# Changing an antibody Fv at its interface with flagellin N-methylase

The starting design is an antibody Fv modelled against a bacterial flagellin N-methylase, with its heavy chain over a helix and its light chain beside a strand and the loop that follows. All structures and binding effects described here are computed predictions, and none has been measured.

Target sequence: MMLKSGFDFGFDPGACADCGGRCCRGDSGYIWVNQREIQSIIRFLGANPIDFMEACIRRVDNRLSIGERQVGTGFQCVFLEMTPKARCRIYPVRPMQCRTFPFWDRYRNRPPKDECSGIREPA

Starting design: VH: EVQLVESGGGLVQPGGSLRLSCAASGFTSQFAYIHWVRQAPGKGLEWVAVIDLFTGNTAYADSVKGRFTISADTSKNTAYLQMNSLRAEDTAVYYCARSLLMRNFALDYWGQGTLVTVSS VL: DIQMTQSPSSLSASVGDRVTITCRASQDISSGLAWYQQKPGKAPKLLIYSASSLQSGVPSRFSGSGSGTDFTLTISSLQPEDFATYYCQQEDDLLSTFGQGTKVEIK

Co-folded model of the target and the binder:
């Protein structure tokens, strides 16, 4: 179980194996990426950079975000695969925002139980 | 440049079979879907089938489910539409078209079409 | 399955006219709608995706609006090359349907 100072909960990363990708779907949102993270993802996928940027990255003002696609009235990260079971296609190189989830400042006293099945009470 | 080229259309009798090919070039297949869309003479567009080139997941219009099978060979950058148990109402120009992951099913590139005629 | 109903089925207009075509979905599709132009003997061409986003290379006189069930394609000043048939398409991750088309003819 992972713990972080200033948070009311722990996190079991083992729960991600059976989670169903809850943090990667729902309402429209942003997964902010910088150029270093983009290059790591491109290298991991073995992708053409121009094609990757066109298909997977959206520009929002002066920032870049991983793209999403609409499914029904909700949205999914373009790297969420649902079959045979939910998983992140880029998990080993996922952006810092995804790596630090669920330990975000807004969750210090409000653990995101609906979005993360790995939330645990501290021992 | 992105190109899609259909082939394999022709005249076939009712109950017969035909396989269409869609040769694709100029883009990375792992970020794309390939669709088949048909248009009967003088009629509108009808979506037929889709394949996710990375996962292999497929979907079909009800009008062709059970009779048509979409597949892909990513090593040849080619998608296929196997059409079985053909009927007169399957007569159409068949287009293949591409969509990108983050743009859902918006079809940004289309082939020229190949004509399938189902007639006795 | 989602049904897409276009209106009108045809219209006549003059060069310079403002043209409006509507598309109604049988259920809420959020902003998952595309617009296409097709000329006789040619493949369709994407104009608008995600209800209101203009495809690269498409003239700015084309615009899309709407969300939920009601959508509109507008041509602000019709040009000679815009006489064609227009289709809306519901764009979802696994299933798609087209409207029946709207033919725009010279008056």
């Amino acid at each position: 179980m992972m713990l972080k100072s200033g948070f009311d909960f722990g996190f079991d990363p083992g729960a991600c194996a059976d989670c169903g990708g809850r943090c990667c779907r729902g309402d429209s949102g942003y997964i902010w990426v910088n150029q270093r993270e983009i290059q790591s993802i491109i290298r991991f996928l073995g992708a053409n950079p121009i094609d990757f940027m066109e298909a997977c990255i959206r520009r929002v003002d002066n920032r870049l975000s991983i793209g999403e696609r609409q499914v029904g009235t909700g949205f999914q990260c373009v790297f969420l695969e649902m079959t045979p079971k939910a998983r992140c296609r880029i998990y080993p190189v996922r952006p810092m925002q995804c790596r630090t989830f669920p330990f975000w400042d807004r969750y210090r006293n409000r653990p995101p139980k609906d979005e993360c099945s790995g939330i645990r009470e501290p021992a | 440049e992105v190109q899609l080229v259909e082939s394999g259309g022709g005249l076939v009798q009712p109950g017969g079979s035909l396989r269409l090919s869609c040769a694709a070039s100029g883009f990375t297949s792992q970020f794309a879907y390939i669709h088949w869309v048909r248009q009967a003479p003088g009629k509108g567009l009808e979506w037929v089938a889709v394949i996710d080139l990375f996962t292999g997941n497929t979907a079909y219009a009800d009008s062709v489910k059970g009779r048509f099978t979409i597949s892909a060979d990513t090593s040849k950058n080619t998608a296929y539409l196997q059409m079985n148990s053909l009927r007169a109402e399957d007569t159409a120009v068949y287009y293949c078209a591409r969509s990108l992951l983050m743009r859902n099913f918006a079809l940004d590139y289309w082939g020229q079409g190949t004509l399938v005629t189902v007639s006795s | 399955d989602i049904q897409m109903t276009q209106s009108p089925s045809s219209l006549s207009a003059s060069v310079g006219d403002r043209v409006t075509i509507t598309c109604r979905a049988s259920q809420d599709i959020s902003s998952g709608l595309a617009w296409y132009q097709q000329k006789p003997g040619k493949a369709p061409k994407l104009l608008i995706y995600s209800a209101s986003s203009l495809q690269s290379g498409v003239p700015s006189r084309f615009s899309g609006s709407g969300s939920g069930t009601d959508f509109t394609l507008t041509i602000s000043s019709l040009q000679p090359e815009d006489f064609a048939t227009y289709y809306c398409q519901q764009e979802d991750d696994l299933l798609s349907t087209f409207g029946q088309g709207t033919k725009v003819e010279i008056k």

Numbering runs sequentially along each chain, and binder residues are marked heavy or light.

Heavy F31 lies among target L45, A47, D51, F52, A55 and C56, a largely nonpolar patch at the helix. Heavy M102 makes a backbone-to-backbone hydrogen bond with target A55 and extends across C56, I57, R58 and G67. The light chain's contribution is more polar, with hydrogen bonds to target Q70 and G72 and a salt bridge to R69. Each step changes the parent sequence, meaning the best design so far, and is compared with it.

## Step 1: light S31A

Light S31, in CDR-L1, only grazes target Q70, and alanine removes its hydroxyl. Predicted binding is unchanged. Alanine makes the same marginal contact, which suggests that the hydroxyl contributes little in this setting. The parent sequence keeps serine.

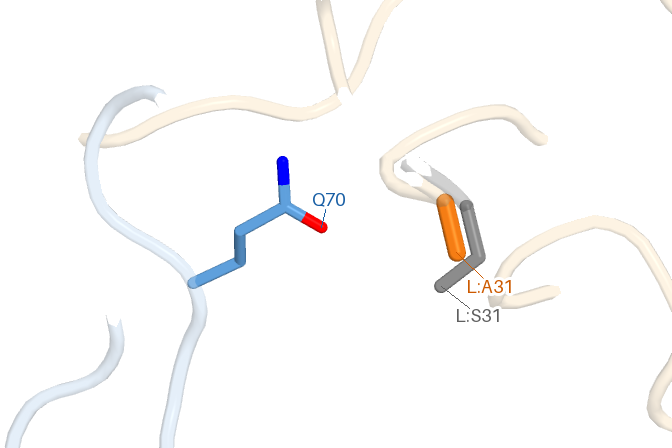
Light S31A beside target Q70, with the old side chain in gray, the new one in orange and the target in blue. Throughout, dashed lines are the polar contacts of just the one model drawn; some don't hold up in repeat predictions, and the text doesn't count them.

## Step 2: light G32A

Light G32, also in CDR-L1, hydrogen-bonds to target Q70 through its backbone. Adding a methyl group leaves predicted binding about level.

The alanine loses that bond and only brushes Q70. Meanwhile, light D93 gains a backbone hydrogen bond with target Q70, and light L94 meets target V71 and G72. The new contacts may offset the lost one. The change is not carried forward.

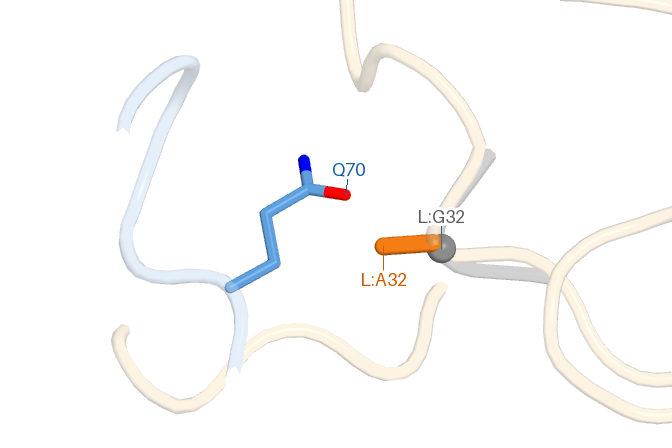
Light G32A beside target Q70.

## Step 3: heavy F31Y

Heavy F31, in CDR-H1, rests against target L45, A47, D51, F52, A55 and C56. Tyrosine adds a hydroxyl to the tip of its ring. The result is a large predicted loss.

The variant cannot be placed reliably on the target, so its contacts are unknown. One plausible reading is that the patch offers neither room nor a hydrogen-bond partner for a buried hydroxyl. Phenylalanine stays.

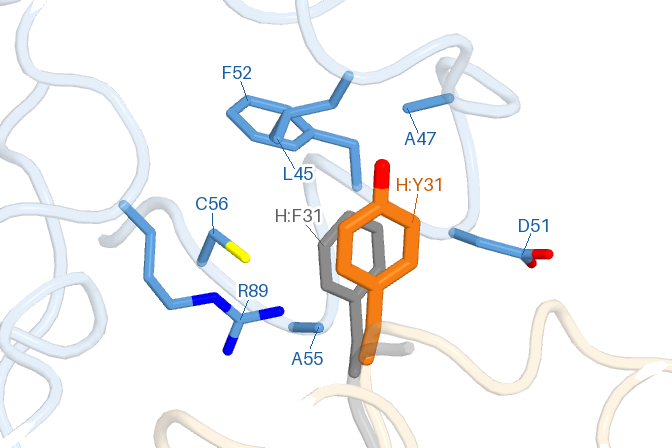
Heavy F31Y among target L45, A47, D51, F52, A55 and C56.

## Step 4: light D92F

Light D92, in CDR-L3, forms a hydrogen bond with the backbone of target G72. With phenylalanine in its place, predicted binding is reduced.

The ring lies against target Q70 and G72, and heavy N57 gains a hydrogen bond to target T83. However, light I29 and G32 lose their backbone bonds to Q70, and light D28 leaves target T73. The bulky ring probably disturbs the seating of neighbouring CDR-L1. The change is dropped.

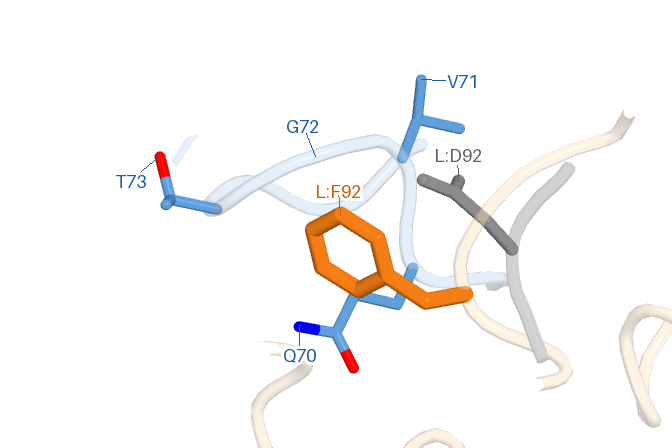
Light D92F with target Q70, V71, G72 and T73.

## Step 5: light D92N

The same aspartate, bonded to the backbone of target G72, now becomes asparagine, a neutral residue of similar size. Predicted binding is improved.

Light N92 rests against target Q70 in place of the G72 bond, and heavy T55 picks up contact with target E81. Phenylalanine also removes the charge, so neutrality alone seems insufficient. A compact amide may fit beside Q70 while sparing the CDR-L1 hydrogen bonds. Light D92N enters the parent sequence.

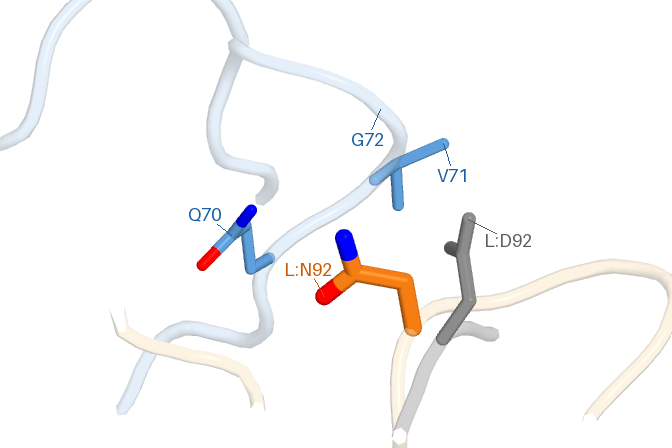
Light D92N with target Q70, V71 and G72.

## Step 6: heavy Y33F

In the parent sequence, heavy Y33 of CDR-H1 hydrogen-bonds to target R69. Phenylalanine keeps the ring and removes the hydroxyl. This brings a predicted loss.

The new residue has no stable contact with the target, so the value of tyrosine here probably lies in its hydroxyl reaching the arginine. Tyrosine is retained.

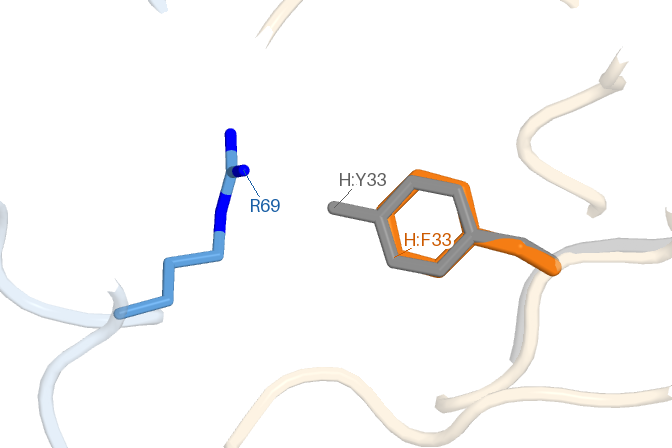
Heavy Y33F near target R69.

## Step 7: heavy F31I

Heavy F31, whose ring spans the patch from target L45 to C56, becomes the smaller, branched isoleucine. Predicted binding is sharply reduced.

Isoleucine still touches target D51, A55 and C56 but misses L45, A47 and F52. Heavy Q30 loses its bond to the target L45 backbone, heavy T28 shifts its contacts toward target A47 and N48, and heavy D52 gains a salt bridge with target R89. Taken with the tyrosine result, this suggests that the patch needs both the reach of a flat ring and a nonpolar tip. The parent sequence stands.

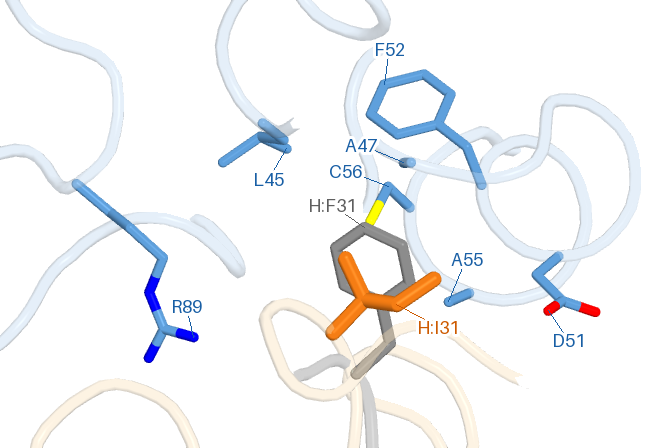
Heavy F31I among target L45, A47, D51, F52, A55 and C56.

## Step 8: heavy L101P

Heavy L101, in CDR-H3, leans on target V78. Proline restricts the backbone and removes its amide hydrogen. A predicted loss follows.

Proline still reaches V78, but adjacent heavy M102 loses its backbone bond with target A55 and its contact with R58, while light N92 leaves target Q70. New contacts, including heavy R98 with target E54 and heavy F105 with target R69, apparently do not compensate. The likely cost is an altered loop shape, and leucine stays.

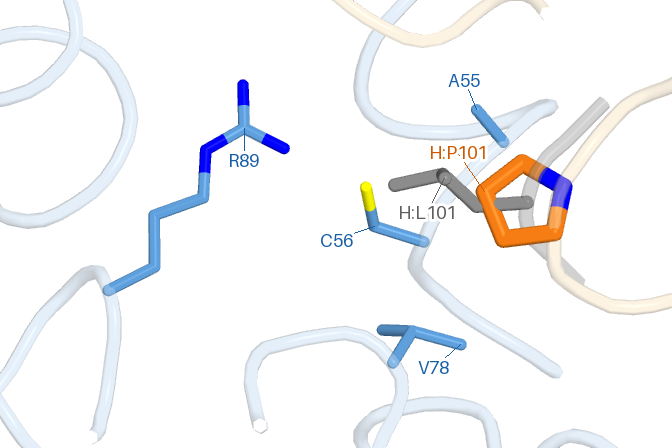
Heavy L101P with target A55, C56, V78 and R89.

## Step 9: light S30L

Light S30, in CDR-L1, makes only glancing contact with target Q70. Replacing it with the larger, nonpolar leucine produces neither a clear predicted gain nor a loss.

Leucine touches target Q70, T73 and F75, while heavy T55 loses contact with target E81. These effects may cancel, or the added surface may simply be worth little. The change is set aside.

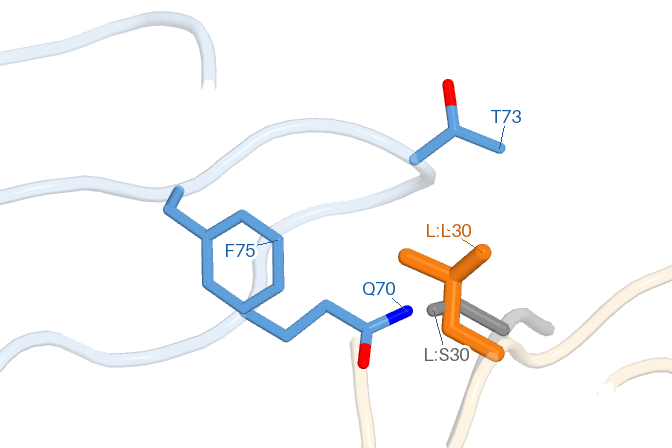
Light S30L with target Q70, T73 and F75.

## Step 10: heavy S29L

Heavy S29, in CDR-H1, has no persistent contact with the target. Changing it to leucine gives a predicted gain.

Leucine makes no lasting contact either, so direct interactions do not explain the result. Elsewhere, heavy Q30 meets target A47, heavy D52 forms a salt bridge with target R69, and heavy F54 reaches target F79. Heavy T28 and F31 lose their packing against target D51, and heavy Q30 loses a bond to target R89. Leucine may reshape CDR-H1 and thereby adjust how the heavy chain sits. Heavy S29L joins light D92N in the parent sequence.

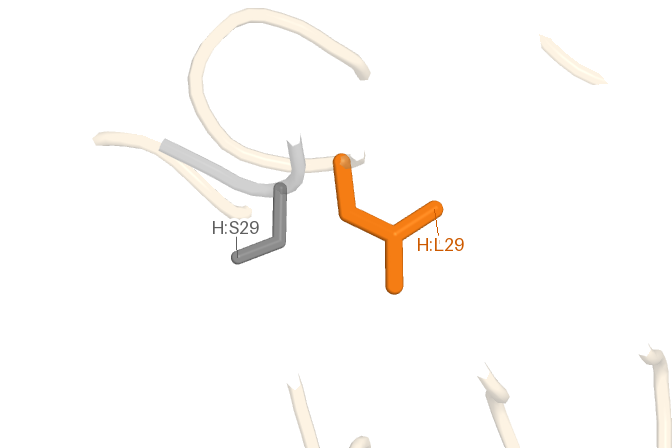
Heavy S29L, with no target residue near enough to be drawn.

## Step 11: heavy F27R

Heavy F27, in CDR-H1, just skims target D51. Arginine puts a positive charge near this acidic part of the helix. Predicted binding is reduced.

The arginine lies against target D51 and forms salt bridges with both D51 and E54, but the bridge between heavy D52 and target R69 disappears. Exposed charge pairs often yield little because water competes for them, and the phenylalanine may also support the loop from within. It remains in place.

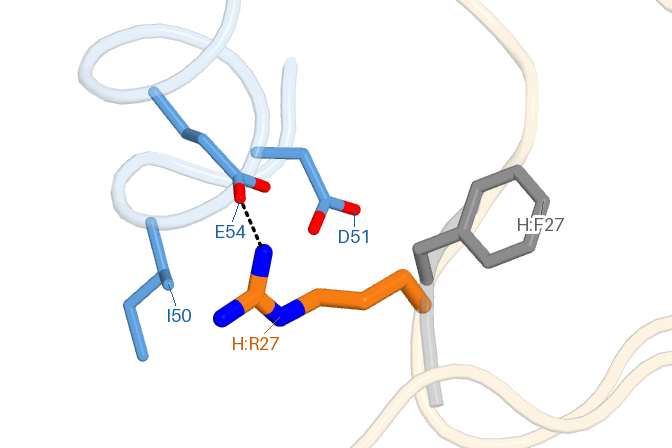
Heavy F27R with target I50, D51 and E54.

## Step 12: heavy R98W

Heavy R98, at the base of CDR-H3, forms a salt bridge with target E54 in the parent sequence. Tryptophan substitutes a bulky, neutral ring system. The predicted loss is large.

No dependable bound arrangement emerges, so there are no new contacts to interpret. Loss of the charge pair and crowding at the loop base are both plausible causes, which this change cannot separate. Arginine is kept.

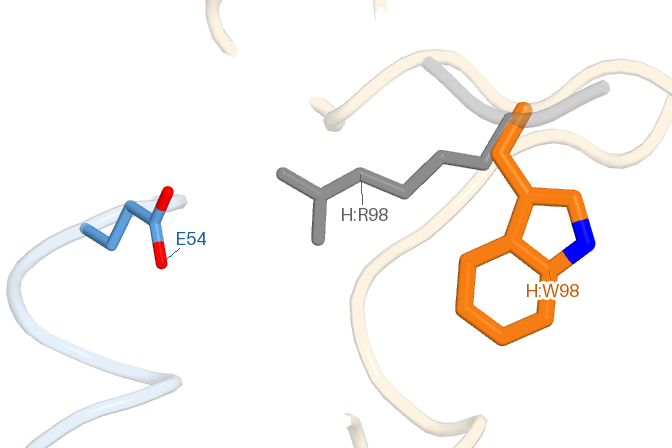
Heavy R98W beside target E54.

## Step 13: heavy F54N

Heavy F54, in CDR-H2, lies against target F79 and R89, and its backbone hydrogen-bonds to R89. With the small, polar asparagine here, predicted binding is reduced.

Asparagine hydrogen-bonds to target E81 and R89 and stays against R89, but it no longer reaches F79. Heavy Q30 also loses target A47. The ring's nonpolar contact appears more useful than the polar bonds that replace it, and the change is discarded.

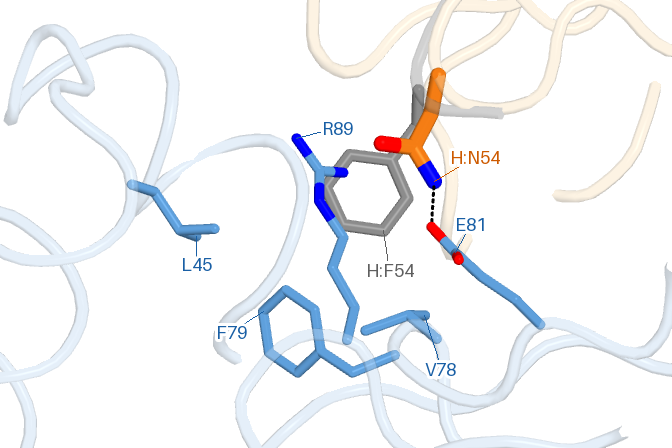
Heavy F54N with target L45, V78, F79, E81 and R89.

## Step 14: heavy N104H

Heavy N104, in CDR-H3, touches target R69 and Q70 and hydrogen-bonds to the Q70 backbone. Histidine leaves predicted binding essentially unchanged.

It preserves the contact and bond with Q70 but loses R69. Heavy Y33 and D52 also lose their bonds to target R69, and light S31 loses one to Q70. The retained backbone bond may be what matters at this position, though the contacts do not explain why the other losses are tolerated. Asparagine stays.

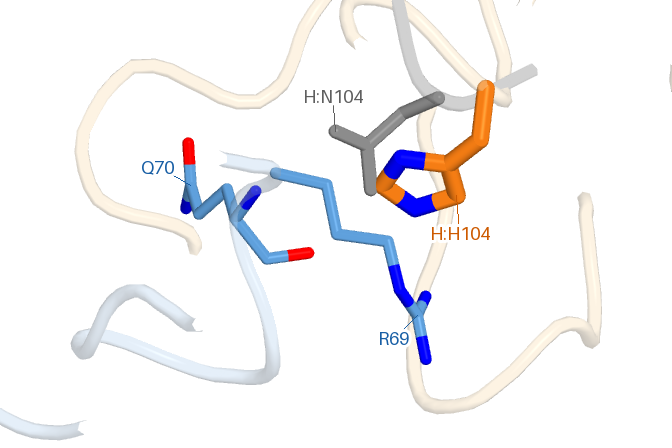
Heavy N104H beside target R69 and Q70.

## Step 15: heavy L101W

Heavy L101, still resting on target V78, becomes the much larger tryptophan. Predicted binding is greatly reduced.

The ring touches target C56, V78, F79 and R89. At the same time, heavy F54 loses target F79, heavy Q30 loses target A47, and heavy D52 switches its salt bridge from target R69 to R89. Tryptophan seems to win its contacts by displacing its neighbours. Together with the proline result, this points to a site suited to moderate bulk and an unconstrained backbone. Leucine is retained.

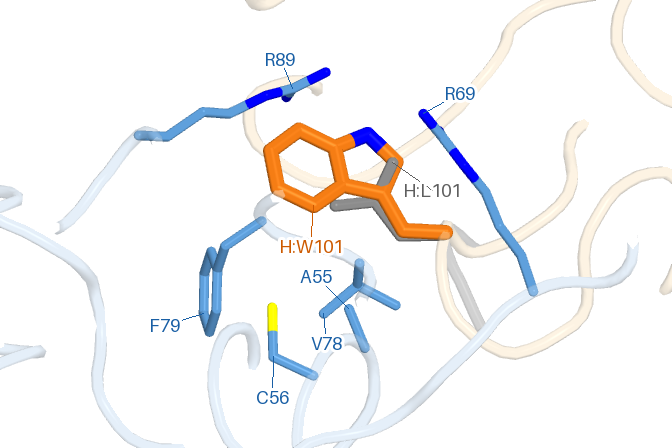
Heavy L101W with target A55, C56, R69, V78, F79 and R89.

## The final design and what the predictions favor

The best design carries light D92N and heavy S29L. Its predicted binding is greatly improved over the start, and its interface is modelled with moderate confidence.

Final design: VH: EVQLVESGGGLVQPGGSLRLSCAASGFTLQFAYIHWVRQAPGKGLEWVAVIDLFTGNTAYADSVKGRFTISADTSKNTAYLQMNSLRAEDTAVYYCARSLLMRNFALDYWGQGTLVTVSS VL: DIQMTQSPSSLSASVGDRVTITCRASQDISSGLAWYQQKPGKAPKLLIYSASSLQSGVPSRFSGSGSGTDFTLTISSLQPEDFATYYCQQENDLLSTFGQGTKVEIK

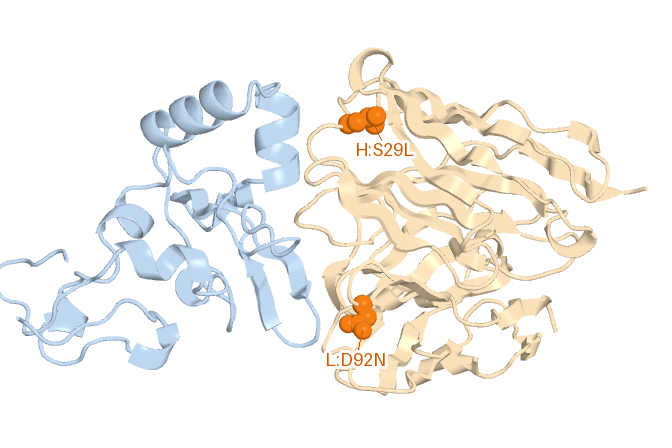
The final complex, with the target in pale blue, the binder in pale orange and the side chains changed by light D92N and heavy S29L as orange spheres.

At the target helix, the predictions favor phenylalanine at heavy 31 for the nonpolar patch and arginine at heavy 98 opposite E54. Heavy M102 keeps its broad contact and backbone bond there, although no step tests it directly. Around target V78, F79 and R89, they favor leucine at heavy 101 and an aromatic ring at heavy 54.

Near target R69 and Q70, the preference is for polar groups: a tyrosine hydroxyl at heavy 33, a small neutral amide at light 92, and a hydrogen-bonding asparagine or histidine at heavy 104. Leucine at heavy 29 helps, probably indirectly, while the changes tried at light 30 to 32 make little difference.

The predictions argue against adding a hydroxyl or removing the ring at heavy 31, placing large rings at heavy 98, heavy 101 or light 92, and introducing proline at heavy 101 or arginine at heavy 27. Extra contacts at one position tend to bring no predicted gain when they come at the expense of the surrounding interface.